User: Which surface of the target does this nanobody cover? The target is a CdiI C-terminal domain-containing protein from Actinomycetes.

Target sequence: MDLSYWSIEEYERSWRDSLQVIFEGEERDSCLVASITDPEVSNFIFCWPLYRRGGDVIIQNSIIFLDELERGFNPLEPWSSVRPRLTVDEDGNSISEWRTSASAVRVFLGGC

Starting nanobody: EVQLVESGGGLVQAGGSLRLSCVASGITFGLQFMAWYRQPPGNERDWVATILGGITLYADSVKGRFTVSRDNAKNTLYLQMNSLEPEDTATYYCWDLINEIWGQGTLVTVSS

Predicted complex (target, then binder):
């Protein structure tokens, strides 16, 4: 995790917001920003995409490449830059993913 | 299958310290999505702390006194509790988001 651009408090706020997006509908995509550096000096952001599909939440480990975004990256809404879920990357390698439930994500937020 | 076992609880005087352990058996993805909760006697389970990859989030009531750490070689999550107060008396649980499991808990009693 890089702290040269975001403070710890900015990561914490972003994560709470991104997790709450999962509960805005049963088919929602979000992401947790794992590490971000100044977009003026870096082309990529490390993230954990979250794909809600009904009662399931699928988690991947990914990179957002800023030069591939049609619009600029919005640090207040990182979920706007998350790509559709894929299970195989462009090199033909399987993309590692983990499955949990939306109920488990709600417990994780402490919003019982 | 994954199991979580908490230990390290006990009786301690106010102002004292304890370190709790949560040993995971099975696959936990490097303890990347874990949390500590506590349940005071006669009360609901309250969030204490969360570890998400490289960041730890804390409840305001414990911030600055409690520290989460992990030892991936031992598959163990730790909760270091300092400056303990009688209000910290509770059964402490660890929780794994990915496998959706709770441990059995370890009792911490802080006497005045």
């Amino acid at each position: 995790m890089d702290l040269s651009y975001w403070s710890i408090e900015e990561y914490e706020r972003s994560w709470r917001d991104s997790l709450q997006v999962i509960f805005e509908g049963e088919e929602r995509d979000s992401c947790l920003v794992a590490s971000i550096t100044d977009p003026e000096v870096s082309n990529f952001i490390f993230c954990w995409p979250l794909y809600r599909r009904g009662g399931d939440v699928i988690i991947q480990n990914s990179i957002i490449f800023l030069d591939e975004l049609e619009r600029g990256f919005n640090p207040l809404e990182p979920w706007s830059s998350v790509r559709p879920r894929l299970t195989v990357d462009e090199d033909g390698n399987s993309i590692s993913e983990w499955r949990t439930s939306a109920s488990a994500v709600r417990v994780f937020l402490g919003g019982c | 299958e994954v199991q979580l076992v908490e230990s390290g609880g006990g009786l301690v005087q106010a102002g004292g310290s304890l370190r709790l352990s949560c040993v995971a058996s099975g696959i936990t993805f490097g303890l990347q999505f874990m949390a500590w909760y506590r349940q005071p006697p006669g009360n609901e389970r309250d969030w204490v702390a969360t570890i998400l990859g490289g960041i730890t989030l804390y409840a305001d009531s414990v911030k600055g006194r409690f520290t989460v750490s992990r030892d991936n070689a031992k598959n163990t999550l730790y909760l270091q509790m300092n400056s303990l107060e009688p209000e910290d008396t509770a059964t402490y649980y660890c929780w794994d988001l990915i496998n959706e499991i709770w441990g059995q808990g370890t009792l911490v009693t802080v006497s005045s």

Reply: It covers a largely hydrophobic patch formed by an early helix carrying Glu12 and Trp15, strands carrying Trp48 and Trp98 through Ser101, and a late helix carrying Ala104, Val107 and Phe108. All three binding loops, CDR1 to CDR3, take part, along with some framework residues. Numbering is sequential along each chain, including the nanobody. Every structure and outcome here is a computed prediction, not a laboratory measurement.

User: The first trial is Ile98→Gly, in the binder's CDR3. What does it do?

Reply: The isoleucine rests against the target's Trp98. With glycine, predicted affinity decreases, and the complex cannot be placed reliably. Removing the side chain probably costs a hydrophobic contact and loosens the loop. The starting sequence remains the working design.

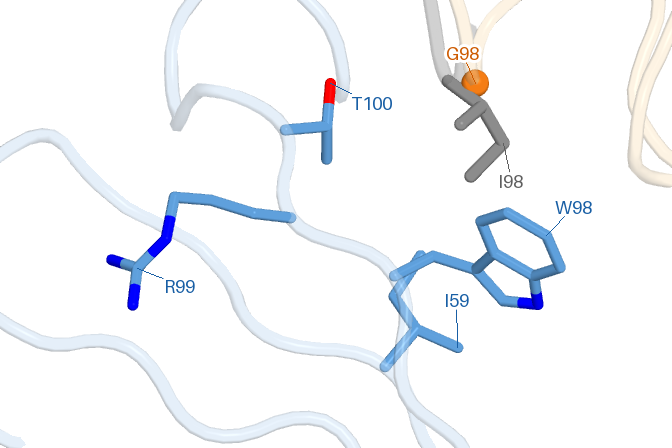
Ile98→Gly near target Trp98, Arg99 and Thr100, with the old side chain in gray, the new residue in orange and the target's residues in blue. Throughout, dashed lines are the polar contacts of just the one model drawn; the text follows the consensus of the predictions, so the two can differ.

User: What about Ile98→Ala, at that same contact with the target's Trp98?

Reply: This too is disfavored by the calculation and dropped. Alanine only grazes target Trp98, Arg99 and Thr100, so a methyl group seems too short to replace the isoleucine.

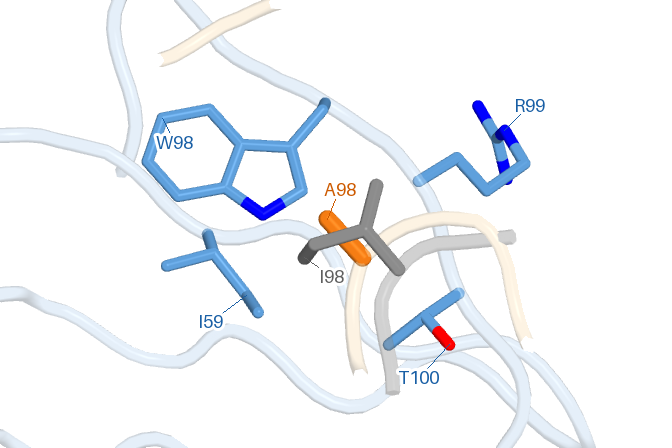
Ile98→Ala near target Trp98, Arg99 and Thr100.

User: Next door in CDR3, how does Leu97→Tyr fare?

Reply: Leu97 nestles among target Thr100, Ala104, Val105 and Phe108, and its backbone hydrogen-bonds to Thr100. The modelled interaction gets much weaker with tyrosine, and no dependable arrangement emerges. A long, rigid ring with a polar tip may not fit that recess, so leucine stays.

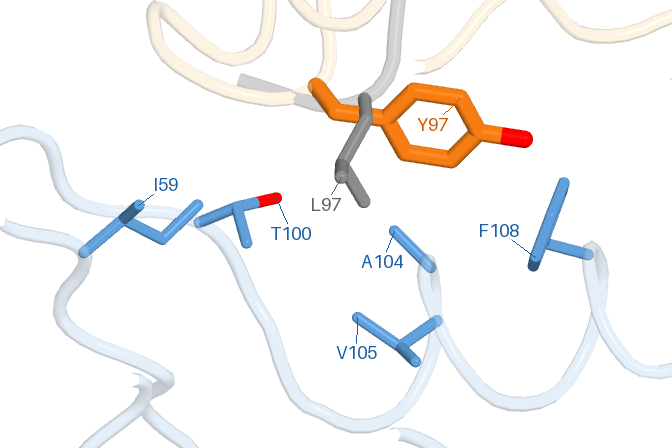
Leu97→Tyr with target Thr100, Ala104, Val105 and Phe108.

User: In CDR1, Phe33 contacts target Trp48, Ile59 and Phe108. What happens with Phe33→Ile?

Reply: Predicted affinity decreases, and the mutation is discarded. Of those partners, isoleucine keeps only Phe108. The binder's Phe29 and Gln32 pick up contact with target Trp48, but apparently cannot make up for a broad ring spanning the patch.

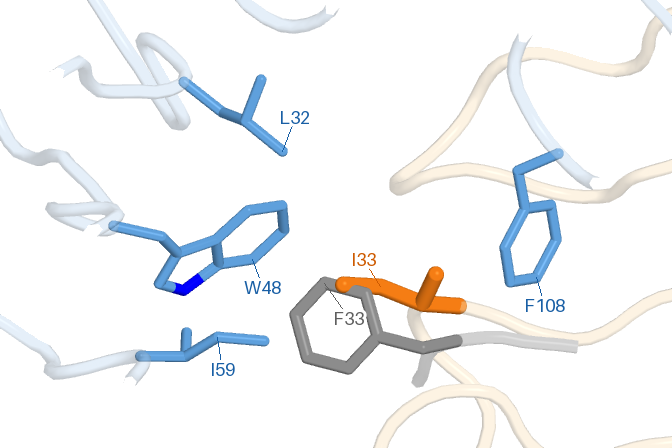
Phe33→Ile with target Trp48, Ile59 and Phe108.

User: And Ile55→Leu, where CDR2 lies against target Met1, Tyr11 and Trp15?

Reply: The modelled interaction is essentially unchanged. Leucine reaches the same partners, suggesting that this spot accepts either branching pattern in a greasy side chain. The working design keeps isoleucine.

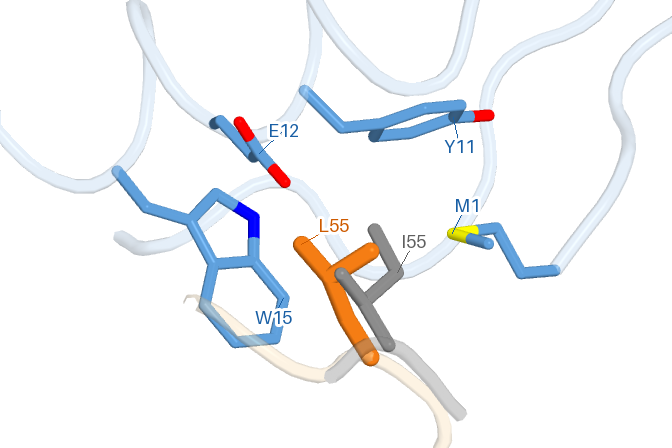
Ile55→Leu with target Met1, Tyr11 and Trp15.

User: One trial pairs Phe29→Tyr in CDR1 with Ile98→Trp in CDR3. Both original residues touch the target's Trp98. What is the result?

Reply: The pair is strongly disfavored by the calculation and left behind. The binder's position becomes uncertain. Enlarging both residues could crowd the target's tryptophan, but their effects cannot be separated.

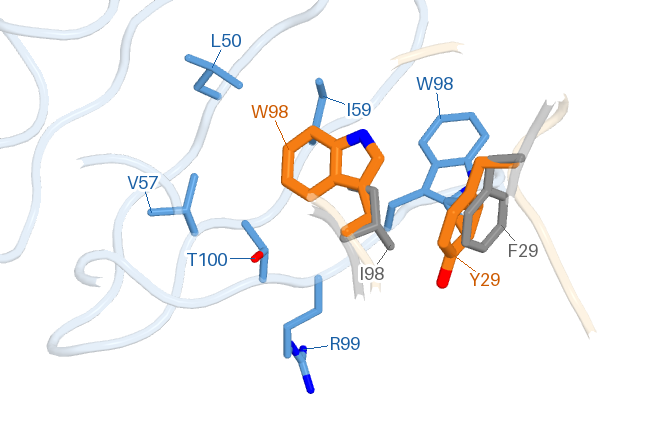
Phe29→Tyr and Ile98→Trp with target Ile59, Trp98, Arg99 and Thr100.

User: What does Leu57→Met do in CDR2?

Reply: Leucine there leans on the target's Glu12. Predicted affinity increases with methionine, which joins the working design. It keeps the Glu12 contact and also reaches target Trp15, probably because its longer, unbranched chain can bend along the helix.

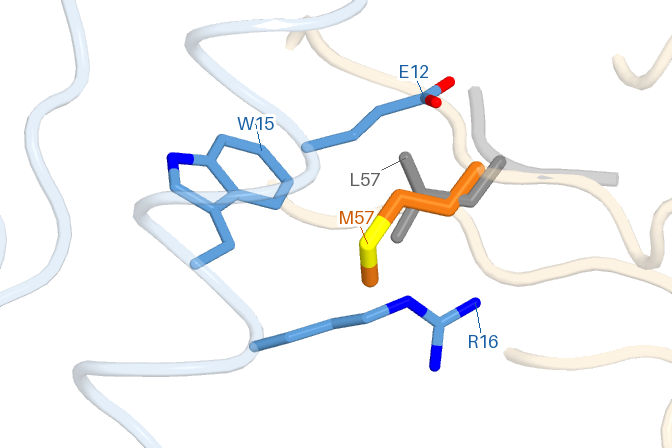
Leu57→Met with target Glu12, Trp15 and Arg16.

User: Also in CDR2, Gly54 just brushes the target's Trp48. How does Gly54→Asp compare?

Reply: Predicted affinity holds about level, so glycine stays. The aspartate makes only glancing contact with target Met1, and its charge seems to find no useful partner.

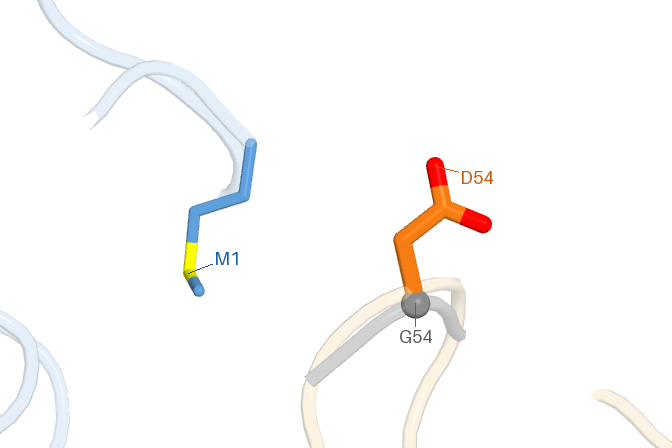
Gly54→Asp beside target Met1.

User: Suppose CDR3 takes Leu97→Val and Glu100→His together?

Reply: Leu97 fills the recess by the target's late helix, while the binder's Glu100 touches target Ala104 and hydrogen-bonds to Ser101, including its backbone. With both replaced, the modelled interaction gets far weaker, and there is no trustworthy structure to inspect. Shortening the leucine or losing the carboxylate could each be responsible. Neither mutation is kept.

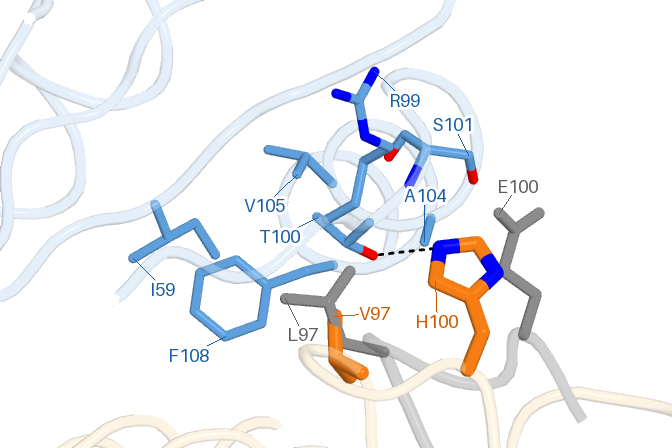
Leu97→Val and Glu100→His with target Thr100, Ser101, Ala104 and Phe108.

User: What about Leu97→Asn with Ile98→Tyr?

Reply: Leu97 occupies that same recess, and Ile98 now only skims target Ile59, Trp98, Arg99 and Thr100. Predicted affinity decreases sharply, so the pair is dropped. The binding arrangement is unresolved. A polar amide would plausibly suit the hydrophobic recess poorly, though the tyrosine may contribute too.

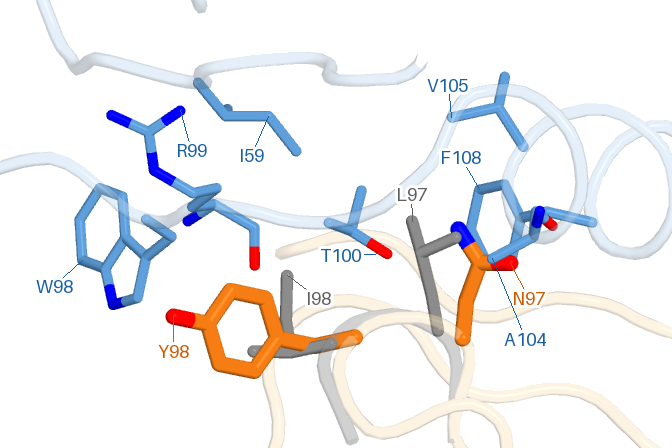
Leu97→Asn and Ile98→Tyr, overlaid on the earlier design's pose, with target Trp98, Thr100, Val105 and Phe108.

User: Back in CDR1, how do Phe33→Ile and Met34→Tyr do together?

Reply: In the working design, Phe33 meets target Ile59, and Met34 lightly touches target Phe108. The calculation heavily disfavors the combination, which yields no reliable complex and is set aside. Isoleucine was already unfavorable alone. Tyrosine might also disturb the nanobody's core, where this position usually points, but it is not tested separately.

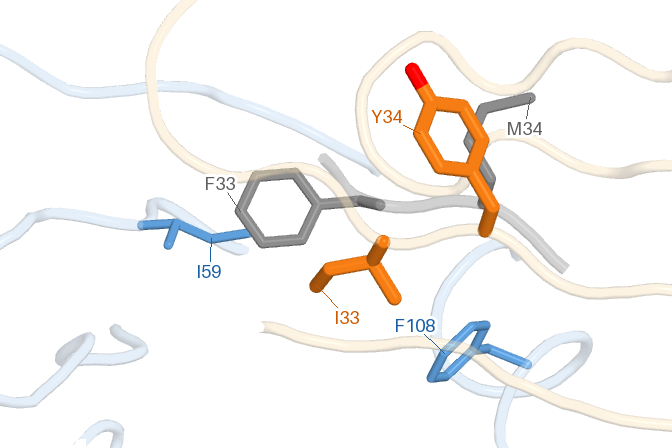
Phe33→Ile and Met34→Tyr with target Ile59 and Phe108.

User: Another trial combines Gly53→Asn in CDR2 with Ile98→Arg in CDR3. What follows?

Reply: Gly53 has only faint contact with target Trp48, as Ile98 does with the area around target Trp98. The modelled interaction gets much stronger, and both mutations enter the working design.

Asn53 lies against target Trp48 and hydrogen-bonds to the backbone of Ala34. Arg98 settles against target Trp98, where a long, positively charged side chain could suit the aromatic face. Either mutation or both could account for the gain.

Other contacts shift too. The binder's Ile55 gains target Ile8 and Glu12, and Leu97 gains target Trp98. Meanwhile Leu52 loses target Leu32, Met57 loses target Trp15, and Lys63 loses its salt bridge to target Glu12.

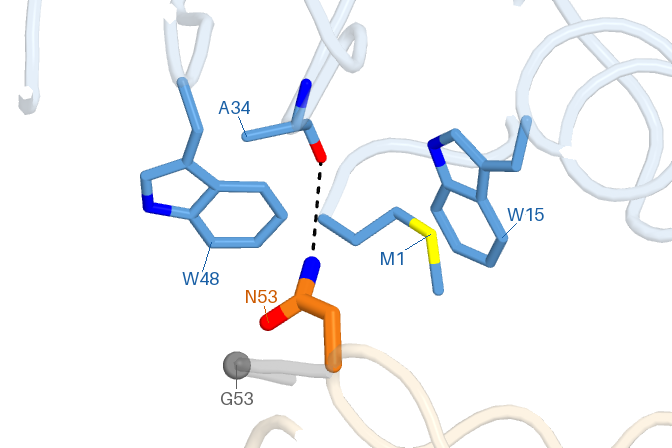
Gly53→Asn with target Trp15, Ala34 and Trp48.

User: What does Glu100→His do on its own?

Reply: The binder's glutamate now hydrogen-bonds to target Thr100 and Ser101, including the latter's backbone, and touches Ala104. Predicted affinity decreases steeply, with no well-defined complex, so glutamate stays. Ser101 sits just before the late helix, and a carboxylate is well suited to accepting hydrogen bonds at a helix's start. Histidine probably cannot reproduce that arrangement.

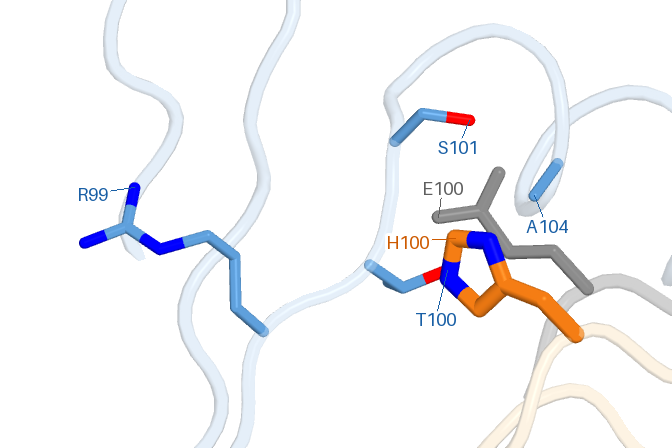
Glu100→His with target Thr100, Ser101 and Ala104.

User: How about Phe33→Trp in CDR1 with Leu52→Val in CDR2?

Reply: Both original residues contact target Trp48 and Phe108, with Phe33 also reaching Trp98 and Leu52 reaching Trp15. The pair is disfavored by the calculation and is not adopted.

Yet tryptophan adds target Leu32 and Ile59, and valine keeps leucine's partners. The binder's Tyr37 gains a hydrogen bond to the backbone of target Gly110, while Trp47 and Thr50 gain target Leu109. Against that, Asn53 loses its bond to target Ala34, Ile55 loses target Ile8, and Trp47 loses target Cys112. The binder may be sitting less comfortably, though neither mutation can be singled out.

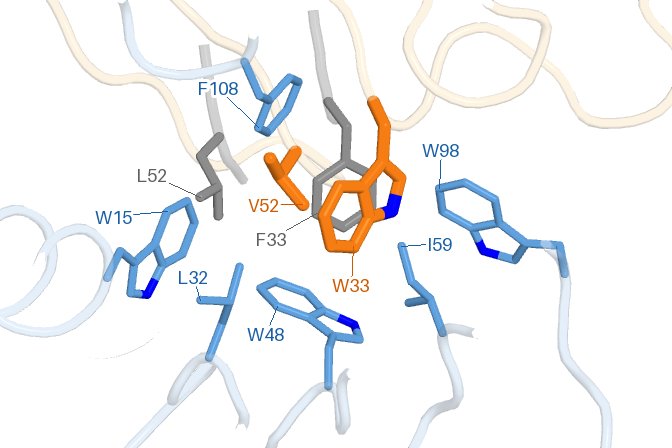
Phe33→Trp and Leu52→Val with target Trp15, Trp48, Trp98 and Phe108.

User: Leu97 now touches target Trp98, Thr100, Ala104, Val105 and Phe108. What happens with Leu97→Ile?

Reply: The modelled interaction gets far weaker, and leucine is retained. Isoleucine preserves the backbone hydrogen bond and the helix contacts, but its side chain no longer rests against target Trp98 or Thr100. The binder's Trp47 loses target Cys112 and Ile55 loses target Glu12, although Met57 regains target Trp15. Since the two side chains are the same size, branching closer to the backbone is the likely problem.

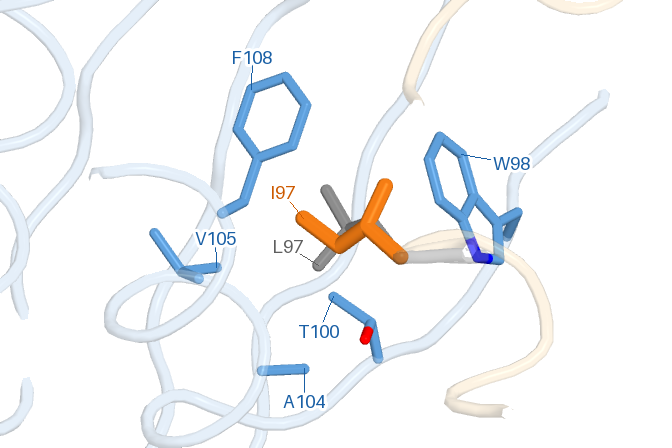
Leu97→Ile with target Trp98, Thr100, Val105 and Phe108.

User: And Leu52→Ala, where CDR2 sits among target Trp15, Trp48 and Phe108?

Reply: There is a large decrease in predicted affinity, so the working design is unchanged. Alanine still touches Trp15 and Phe108 but loses Trp48. The binder's Phe33 gains target Trp15, while Trp47, Ile55 and Leu97 lose target Cys112, Ile8 and Trp98, respectively. A methyl group probably leaves the space between these rings underfilled.

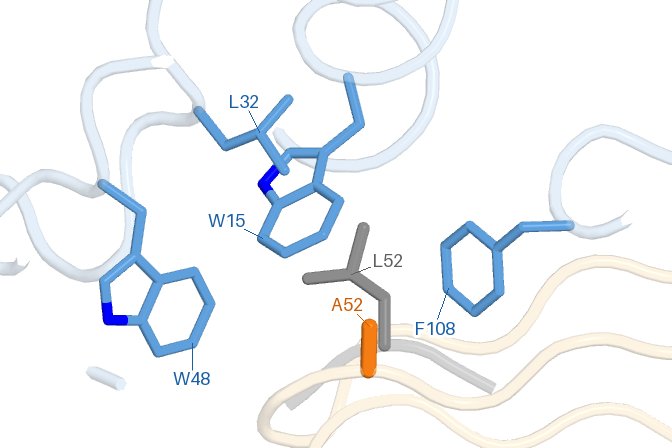
Leu52→Ala with target Trp15, Trp48 and Phe108.

User: What does Phe29→Ser do in CDR1?

Reply: By this stage, Phe29 has no consistent contact with the target. Serine is favored by the calculation and becomes part of the working design. It has no consistent contact either, so the interface does not explain the gain. An effect on the loop's shape is possible.

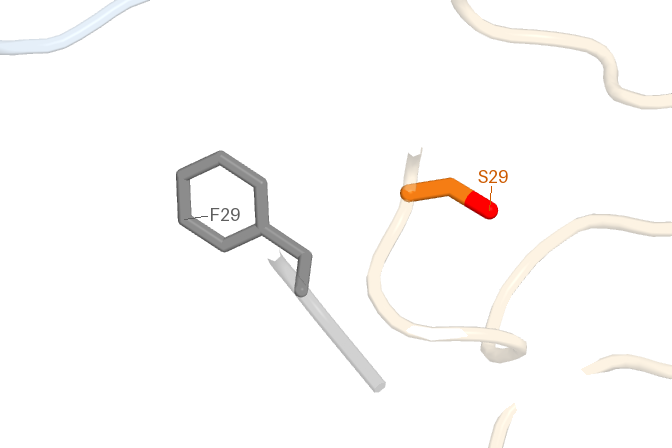
Phe29→Ser, with the old binder overlaid on the new pose and no target residue close enough to draw.

User: How does Phe33→Ile fare in this background, where the ring meets target Trp48, Trp98 and Phe108?

Reply: The modelled interaction gets much weaker, and the binder can no longer be positioned with confidence. As before, isoleucine seems too compact to span this aromatic patch, so phenylalanine stays.

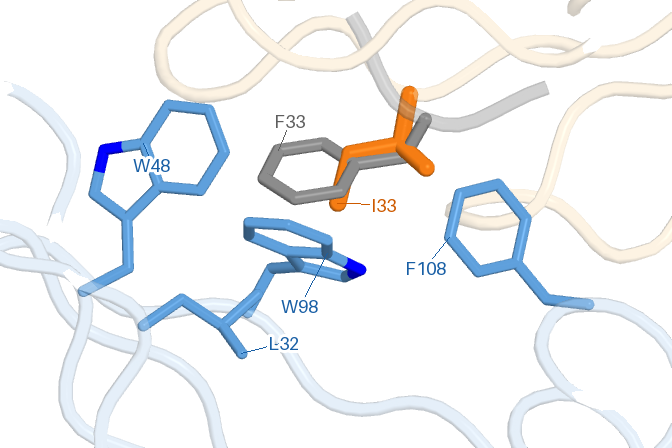
Phe33→Ile with target Trp48, Trp98 and Phe108.

User: Which design comes out best overall?

Reply: The one carrying Phe29→Ser, Gly53→Asn, Leu57→Met and Ile98→Arg. Its predicted affinity is far above that of the start, and its interface is modelled with confidence.

Final sequence: EVQLVESGGGLVQAGGSLRLSCVASGITSGLQFMAWYRQPPGNERDWVATILNGITMYADSVKGRFTVSRDNAKNTLYLQMNSLEPEDTATYYCWDLRNEIWGQGTLVTVSS

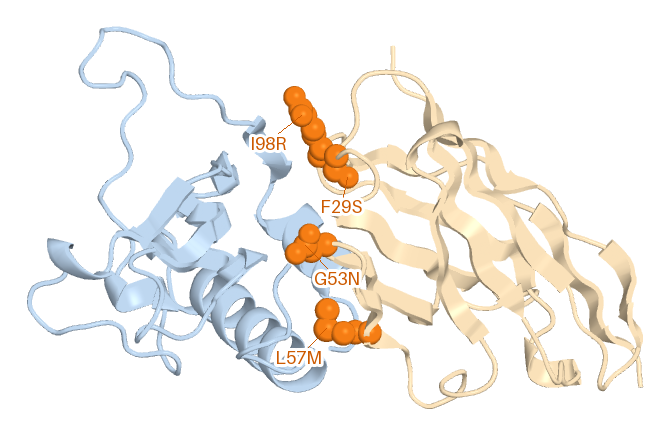
The whole final complex, with the target in pale blue, the binder in pale orange and side chains that differ from the start as orange spheres.

User: So what does this target want from a binder?

Reply: The predictions favor closely fitted hydrophobic side chains at the center. That means leucine at binder position 97, in the recess beside target Val105 and Phe108, phenylalanine at 33 against target Trp48, Trp98 and Phe108, and leucine at 52 between target Trp15, Trp48 and Phe108.

Around these, they favor glutamate at 100 for hydrogen bonds to target Ser101, and flexible methionine at 57 by target Glu12. Asparagine at 53, bonding to the backbone of target Ala34, and arginine at 98, against target Trp98, are favored as a pair. Serine is preferred to phenylalanine at 29 once that position is out of contact, and 55 accepts isoleucine or leucine. The binder's Tyr37, Trp47, Thr50, Trp95 and Trp102 also line the target's late helix and tail, but no trial tests them.

The calculations argue against tyrosine or isoleucine at 97, isoleucine at 33, alanine at 52, glycine or alanine at 98, and histidine at 100. At the center, they favor the right shape over simply more bulk or more contacts.